Mutations in a minibinder directed at a DUF4160 domain-containing protein

The target was a DUF4160 domain-containing protein from Alphaproteobacteria.

Target sequence: MPTIKQFADCRIVIYFDDHDPPHFHVITSDRREAIVRISDCEVLTGLAAREFAEAHAWAMANRELLLARWKEFN

Starting binder sequence: GPPSAAAINLIIQDIEDTIKQIIKVRRLIRQVQQQIRQAEQQQGQSEGARERIRRLRRKLRNLRRKLPALERDLLEDIIKLARALAA

This is the structural model for those sequences.
């Protein structure tokens, strides 16, 4: 399942066979998106981190899980 | 209380993403199969060619293993959606 964690209005997603650097997607219920680098949780494109603050904080606290899931899928 | 519209939309999105991943994995399987056939036409030439074929066969096995899990995830998501709509 591509969704790693669901929040009230968004989900964190890691896709199979995706490009480096290791990253995840944050996708809102209304289909807006950010791409976030796992190493430092910096937004590469899309929504600003404040627009998904809960998911961003969770990601910062769970970087090792996210990296493990990235390696599993890529 | 009943799930919000946002919660329902997120489940629908996960179904869509899972379907897209299944399609992508099936496409990658076809591509790797073709690469193996091309490399086998050159088989017997070098250890480099044999090593490439072994790498491609490992990739093919790994890709094929992902499909049953994705298909199971899709079914589970569809059931999750049905339960959420019935709540």
């Amino acid at each position: 399942m591509p969704t790693i964690k669901q929040f009230a209005d968004c989900r964190i997603v890691i896709y199979f066979d995706d490009h480096d650097p290791p990253h995840f997607h944050v996708i809102t219920s209304d289909r807006r998106e950010a791409i976030v680098r796992i190493s430092d949780c910096e937004v590469l494109t899309g929504l600003a981190a404040r627009e998904f603050a809960e998911a961003h904080a969770w990601a910062m606290a769970n970087r090792e899980l996210l990296l493990a899931r990235w390696k599993e899928f890529n | 209380g009943p799930p919000s519209a946002a919660a329902i939309n997120l489940i629908i999105q996960d179904i869509e993403d899972t379907i897209k991943q299944i399609i992508k994995v099936r496409r990658l399987i076809r591509q790797v199969q073709q690469q193996i056939r091309q490399a086998e036409q050159q088989q017997g030439q070098s250890e480099g060619a044999r090593e490439r074929i072994r790498r491609l066969r490992r990739k093919l096995r790994n890709l094929r293993r992902k499909l049953p899990a994705l298909e199971r995830d899709l079914l589970e998501d569809i059931i999750k959606l049905a339960r959420a709509l019935a709540a």

All structures and binding effects here were model predictions, and experiments might show otherwise.

The first candidate combined D17M, T18W and L28K in the binder's first helix. Asp17 had formed a salt bridge with target Arg11 and a hydrogen bond with target Tyr15, Thr18 had grazed target Pro2, and Leu28 had rested against target Asp17. After these mutations, the binder was predicted to bind far more loosely than its parent sequence, the starting design. No reliable pose emerged, perhaps because methionine could not replace aspartate's polar bonds.

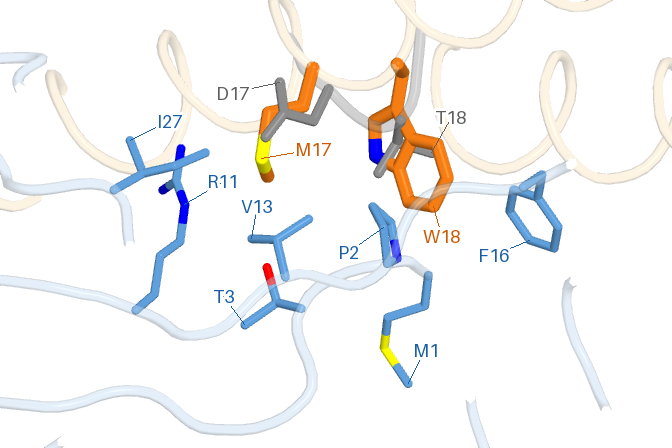
D17M and T18W near target Pro2 and Arg11, with old side chains gray, new ones orange and target residues blue. Each close-up shows one of several predicted models, with close polar atoms joined by dashes; the text follows the consensus of the predictions, so the two can differ.

The next candidate carried V25L, K66E, L70F and K80E. Val25 and, from the second helix, Lys66 had touched target Phe16; Leu70 had lacked a steady partner, and Lys80 had brushed target Gln6. The complex showed severely impaired predicted binding and no dependable arrangement. Glu66 may have been repelled by nearby target Glu72.

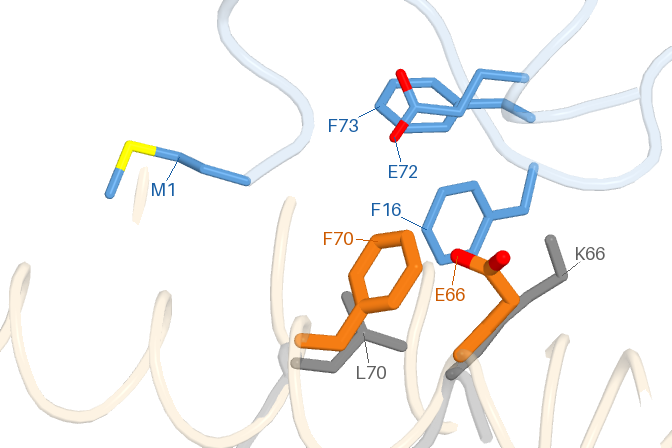
K66E and L70F, laid onto the parent's pose, near target Phe16 and Glu72.

A7I, where alanine had skimmed target Gln6, was paired with L70F. Compared with the parent sequence, the pair was predicted to enhance affinity, and both mutations were carried forward. Ile7 lightly touched target Gln6 and Ala8, while Phe70 packed against target Phe16. Added nonpolar contact at either site could have explained the gain.

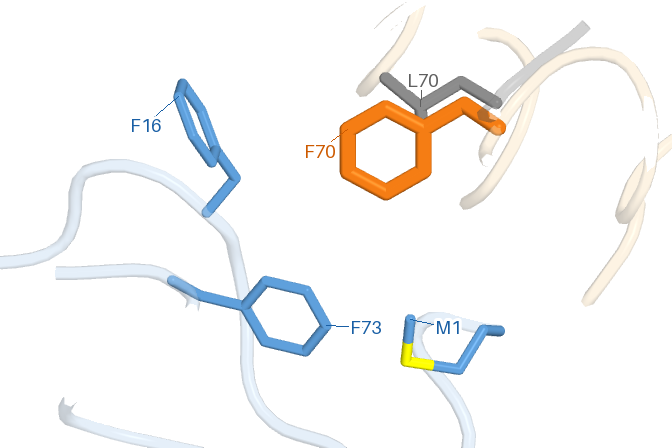
L70F beside target Met1, Phe16 and Phe73.

I7E, Q21Y, K66N and F70L followed. Besides the contacts of Ile7 and Phe70, the mutated sites had supplied hydrogen bonds from Gln21 and Lys66 to the backbone of target Phe16 and Glu72, respectively. Prediction placed this candidate far below the parent sequence. Tyr21 lay against target Pro2, Tyr15 and Phe16, but binder Asp17 lost target Tyr15, suggesting that the bulky ring had disturbed its neighbor.

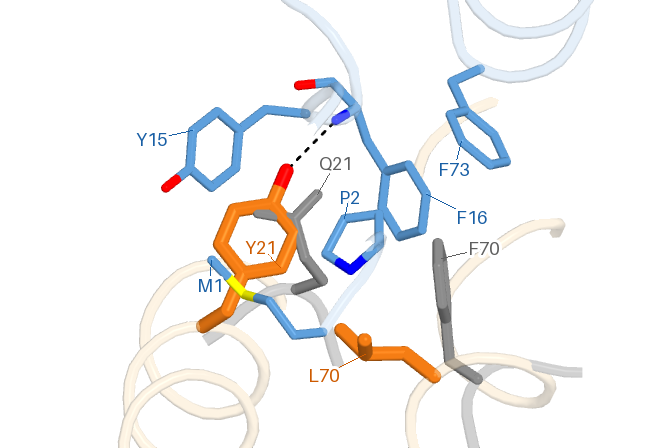
Q21Y and F70L near target Pro2, Tyr15 and Phe16.

Another candidate joined Q13Y, E16W and D73R to D17Y. Gln13 had hydrogen-bonded to target Arg11 and the backbone of target Thr28 and Ser29, Glu16 had paired with target Arg31, and Asp73 had touched target Met1. The target was expected to be bound far worse than by the parent sequence. No credible pose remained, plausibly because aromatic rings had replaced the acids facing the target's arginines.

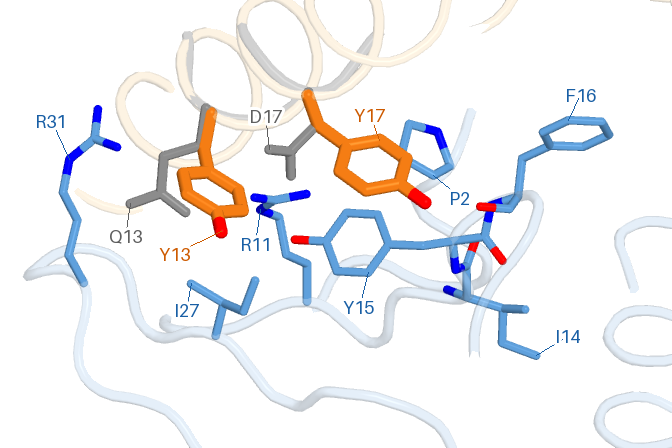
D17Y and Q13Y, laid onto the parent's pose, near target Arg11, Tyr15 and Arg31.

N9Y, I11M, Q21K and L63T came next. Asn9 and Ile11 had grazed target Ser29 and Gln6, respectively, while Gln21 and Leu63 had contacted target Phe16. The predicted binding outlook was strongly negative. With no trustworthy pose the cause was unclear, although disruption around target Phe16 was possible.

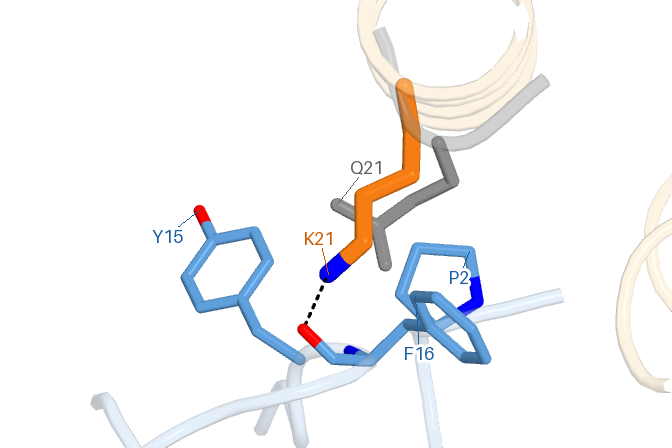
Q21K near target Pro2, Tyr15 and Phe16.

Q21D and I23R altered the glutamine lying against target Tyr15 and an isoleucine with no steady target contact. After these mutations, the binder was predicted to bind more loosely. Arg23 found no partner, and Asp21 touched only target Phe16, apparently too short to retain the backbone hydrogen bond or reach Tyr15.

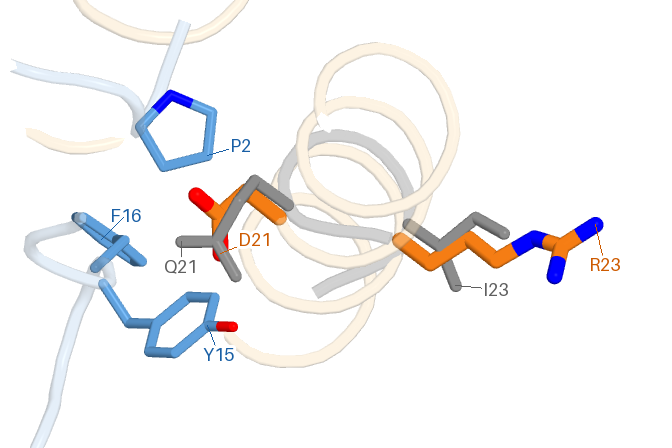
Q21D and I23R with target Pro2, Tyr15 and Phe16.

I7V, L10T and D17Q were then combined. Ile7 had been peripheral, whereas Leu10 had nestled among target Gln6, Asp9, Cys10, Arg11 and Ser29, and Asp17 had linked target Arg11 and Tyr15. The complex showed greatly impaired predicted binding, without a settled pose. Either threonine's smaller surface or glutamine's lack of charge might have been responsible.

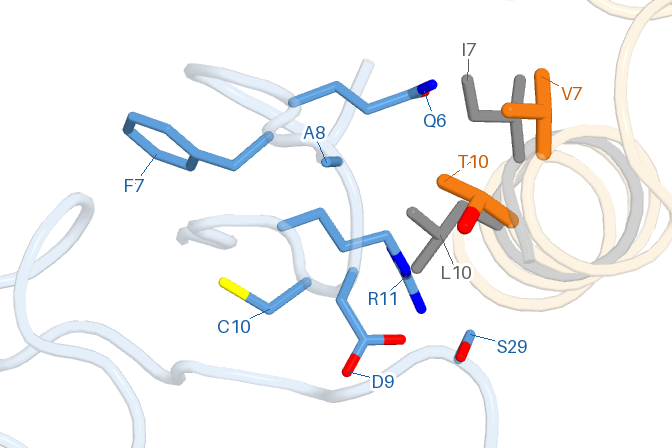
L10T and I7V, laid onto the parent's pose, beside target Gln6 through Arg11.

I7E and F70L returned alongside Q43P and A69K. Ile7 had brushed target Gln6 and Ala8, Phe70 had met target Phe16, and neither Ala69 nor the loop residue Gln43 had held the target. The set was predicted to reduce affinity relative to the parent sequence. Glu7 and Leu70 kept the old partners and Lys69 gained a salt bridge with target Glu72, so the contacts did not explain the decline.

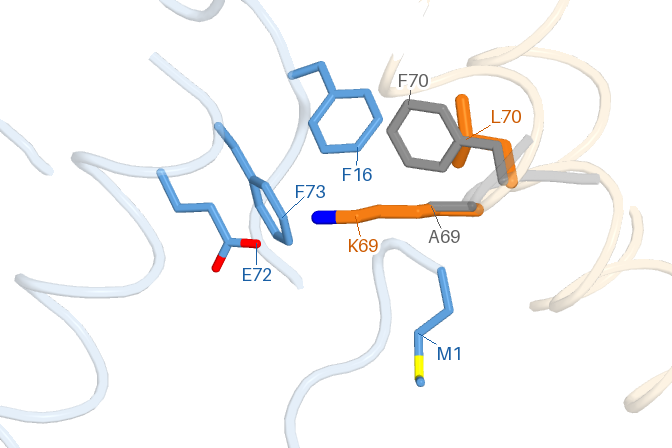
F70L and A69K near target Phe16 and Glu72.

E16Q, D17E and V25I changed the binder residues facing target Arg31, Arg11 and Phe16, respectively. Prediction ranked this candidate far beneath the parent sequence and yielded no reliable pose. Though conservative, the mutations neutralized one acid and lengthened another, so both charge and reach may have mattered.

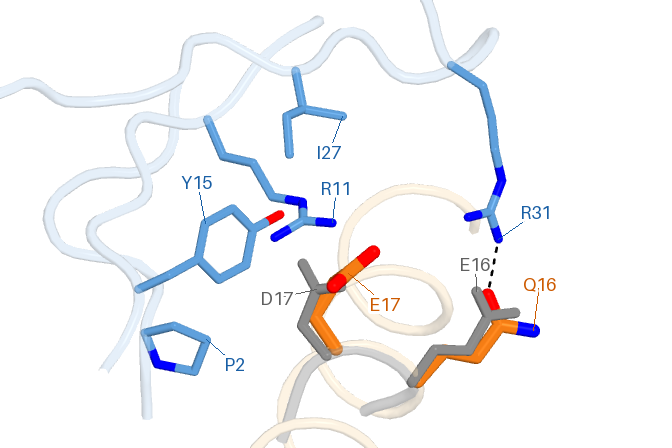
D17E and E16Q near target Arg11, Tyr15 and Arg31.

D14T and N62K were tested with K66N and F70L. Asp14 had bonded to target Met1, Thr3 and Arg11, Asn62 had lacked a steady partner, and Lys66 and Phe70 had flanked target Phe16. The target was expected to be bound better, and this candidate became the parent sequence. Thr14 gave up the salt bridge but packed against and hydrogen-bonded to target Thr3. Lys62 reached the backbone of target Lys71, Asn66 bonded to target Glu72, and Leu70 still touched target Phe16. Because K66N and F70L had also appeared in weaker candidates, positions 14 and 62 were plausible, though unproven, sources of the gain.

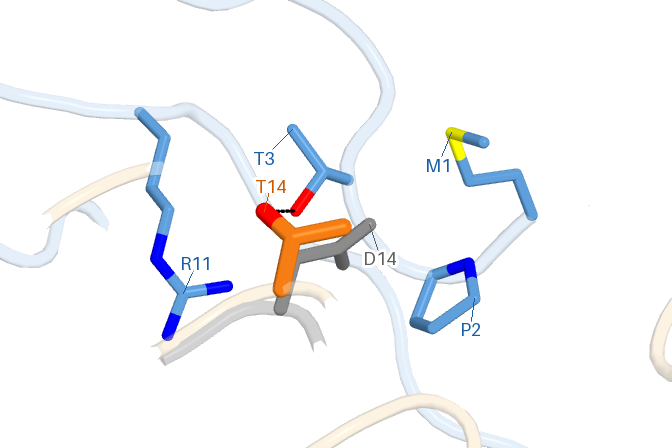
D14T near target Met1, Thr3 and Arg11.

D17S and K62E replaced the binder's links to target Arg11 and Tyr15 and to the backbone of target Lys71. The predicted outlook for binding was sharply negative, with no dependable pose. Serine probably could not hold the arginine, and Glu62 may have been unwelcome near target Glu72.

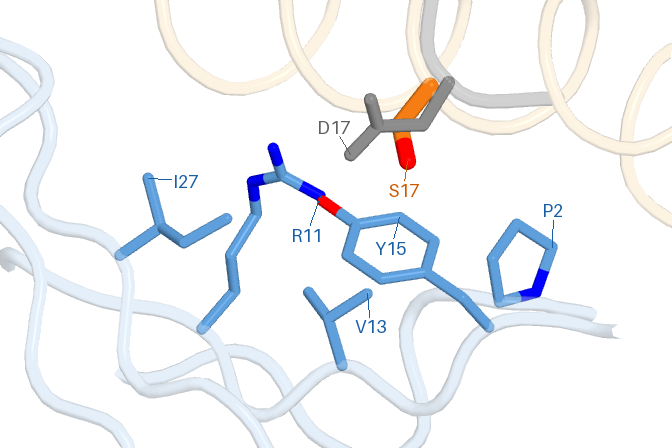
D17S, laid onto the parent's pose, near target Arg11 and Tyr15.

L10M, Q21E and D73G involved the leucine beside target Cys10, the glutamine bonded to target Phe16 and the aspartate bonded to target Met1. After these mutations, looser binding was predicted. Met10 and Glu21 kept their predecessors' partners, but Gly73 lost target Met1, and binder Asp17 lost its hydrogen bond to target Tyr15. Either loss could have contributed, as could glycine's tendency to destabilize helices.

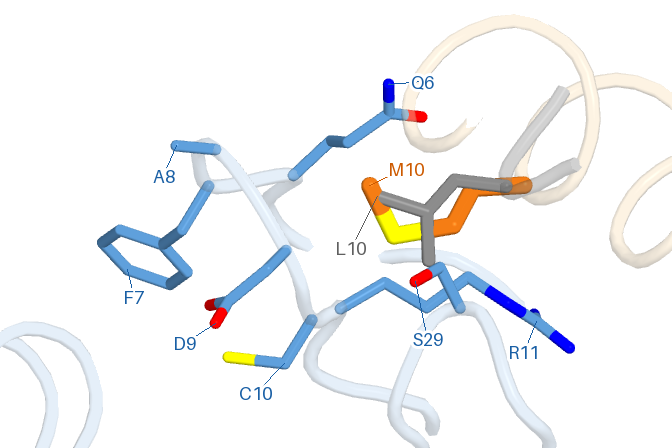
L10M beside target Gln6 through Arg11 and Ser29.

I7L, L10A, L28Y and D77H followed. Ile7 had rested on target Ala8, Leu10 around target Cys10 and Leu28 on target Asp17, while Asp77 had grazed target Met1. The complex showed much poorer predicted binding and no credible pose. Alanine may have left leucine's broad footprint unfilled.

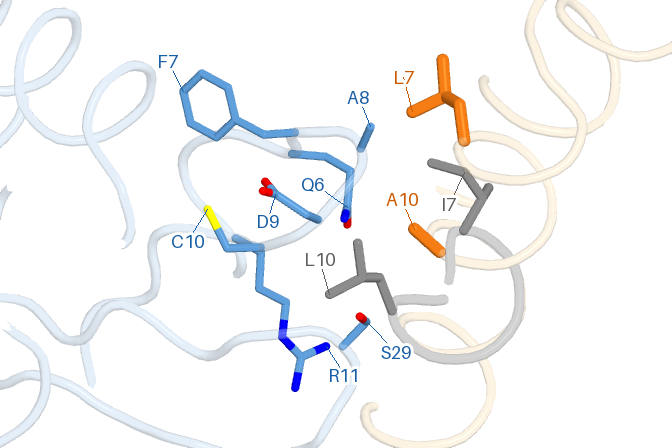
L10A and I7L beside target Gln6 through Arg11.

Q21V and K80H altered the glutamine contacting target Pro2, Tyr15 and Phe16 and the lysine brushing target Gln6. Compared with the parent sequence, they were predicted to reduce affinity. His80 made no steady contact, and Val21 lost target Tyr15 and the hydrogen bond to Phe16, again suggesting a need for polar reach.

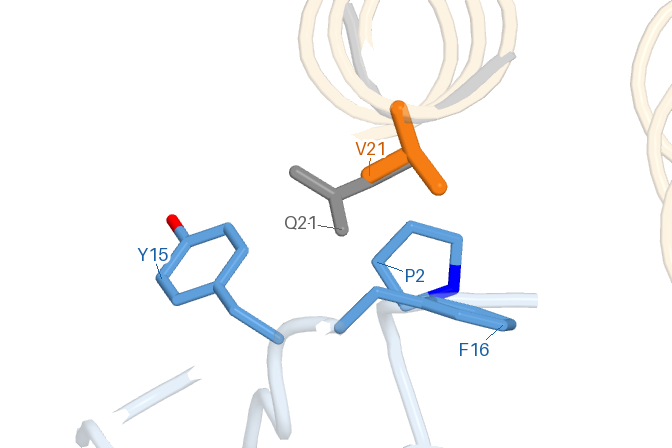
Q21V near target Pro2, Tyr15 and Phe16.

T14E and K62S replaced the residues bonded to target Thr3 and Lys71. Prediction placed the pair below the parent sequence. Glu14 formed salt bridges with target Arg11 and Arg31, and Ser62 bonded to target Glu72, but the pose shifted and binder Leu10 left target Gln6 and Asp9. The new bonds apparently did not repay that displacement.

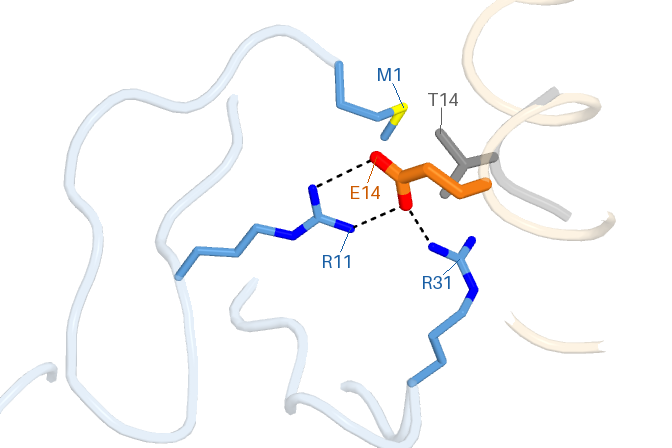
T14E near target Met1, Arg11 and Arg31, with the old binder laid onto the new pose.

V25L, K59R and K62R were also combined. Val25 had touched target Phe16, Lys59 had skimmed target Asp17, and Lys62 had bonded to target Lys71. The target was expected to be bound better than by the parent sequence, and these mutations were kept. Leu25 stayed against target Phe16, Arg59 formed a salt bridge with target Asp17, and Arg62 lay against target Asn74. Binder Arg65 also bonded to the backbone of target Glu72. Arginine's reach may have helped, although no mutation was tested alone.

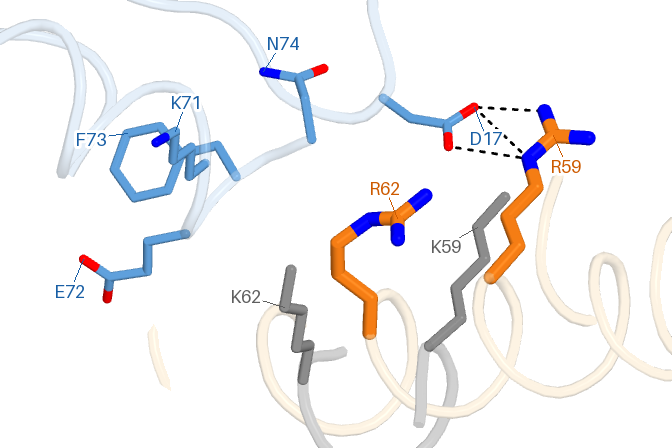
K62R and K59R near target Asp17 and Lys71 through Asn74.

That candidate was the best overall. It differed from the start by A7I, D14T, V25L, K59R, N62R and K66N, and had a confidently modelled interface with far better predicted binding.

Final binder sequence: GPPSAAIINLIIQTIEDTIKQIIKLRRLIRQVQQQIRQAEQQQGQSEGARERIRRLRRRLRRLRRNLPALERDLLEDIIKLARALAA

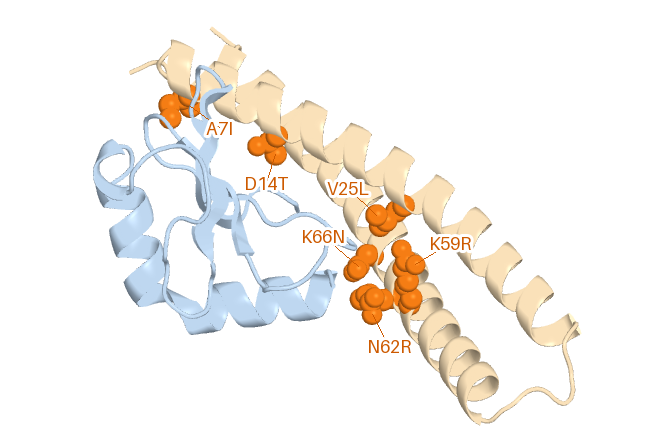
The final complex, with the target pale blue, the binder pale orange and side chains differing from the start as orange spheres.

Overall, the predictions favored a first helix with Leu10 against the patch around target Cys10, Gln13 and Gln21 hydrogen-bonding to the target backbone, and the acids Glu16 and Asp17 facing target Arg31 and Arg11. They also favored nonpolar Ile7 beside target Ala8, small polar Thr14 at target Thr3, and leucines at binder positions 25 and 70 against target Phe16. On the second helix, the preferred design placed Arg59 at target Asp17, basic or neutral polar residues at 62, 65 and 66 toward the target's C-terminus, and Asp73 at target Met1. Although mutations always came in groups, the predictions argued against replacing binder Asp17 or Gln21, shrinking Leu10, or placing acids at 62 and 66, and added salt bridges alone did not ensure a gain.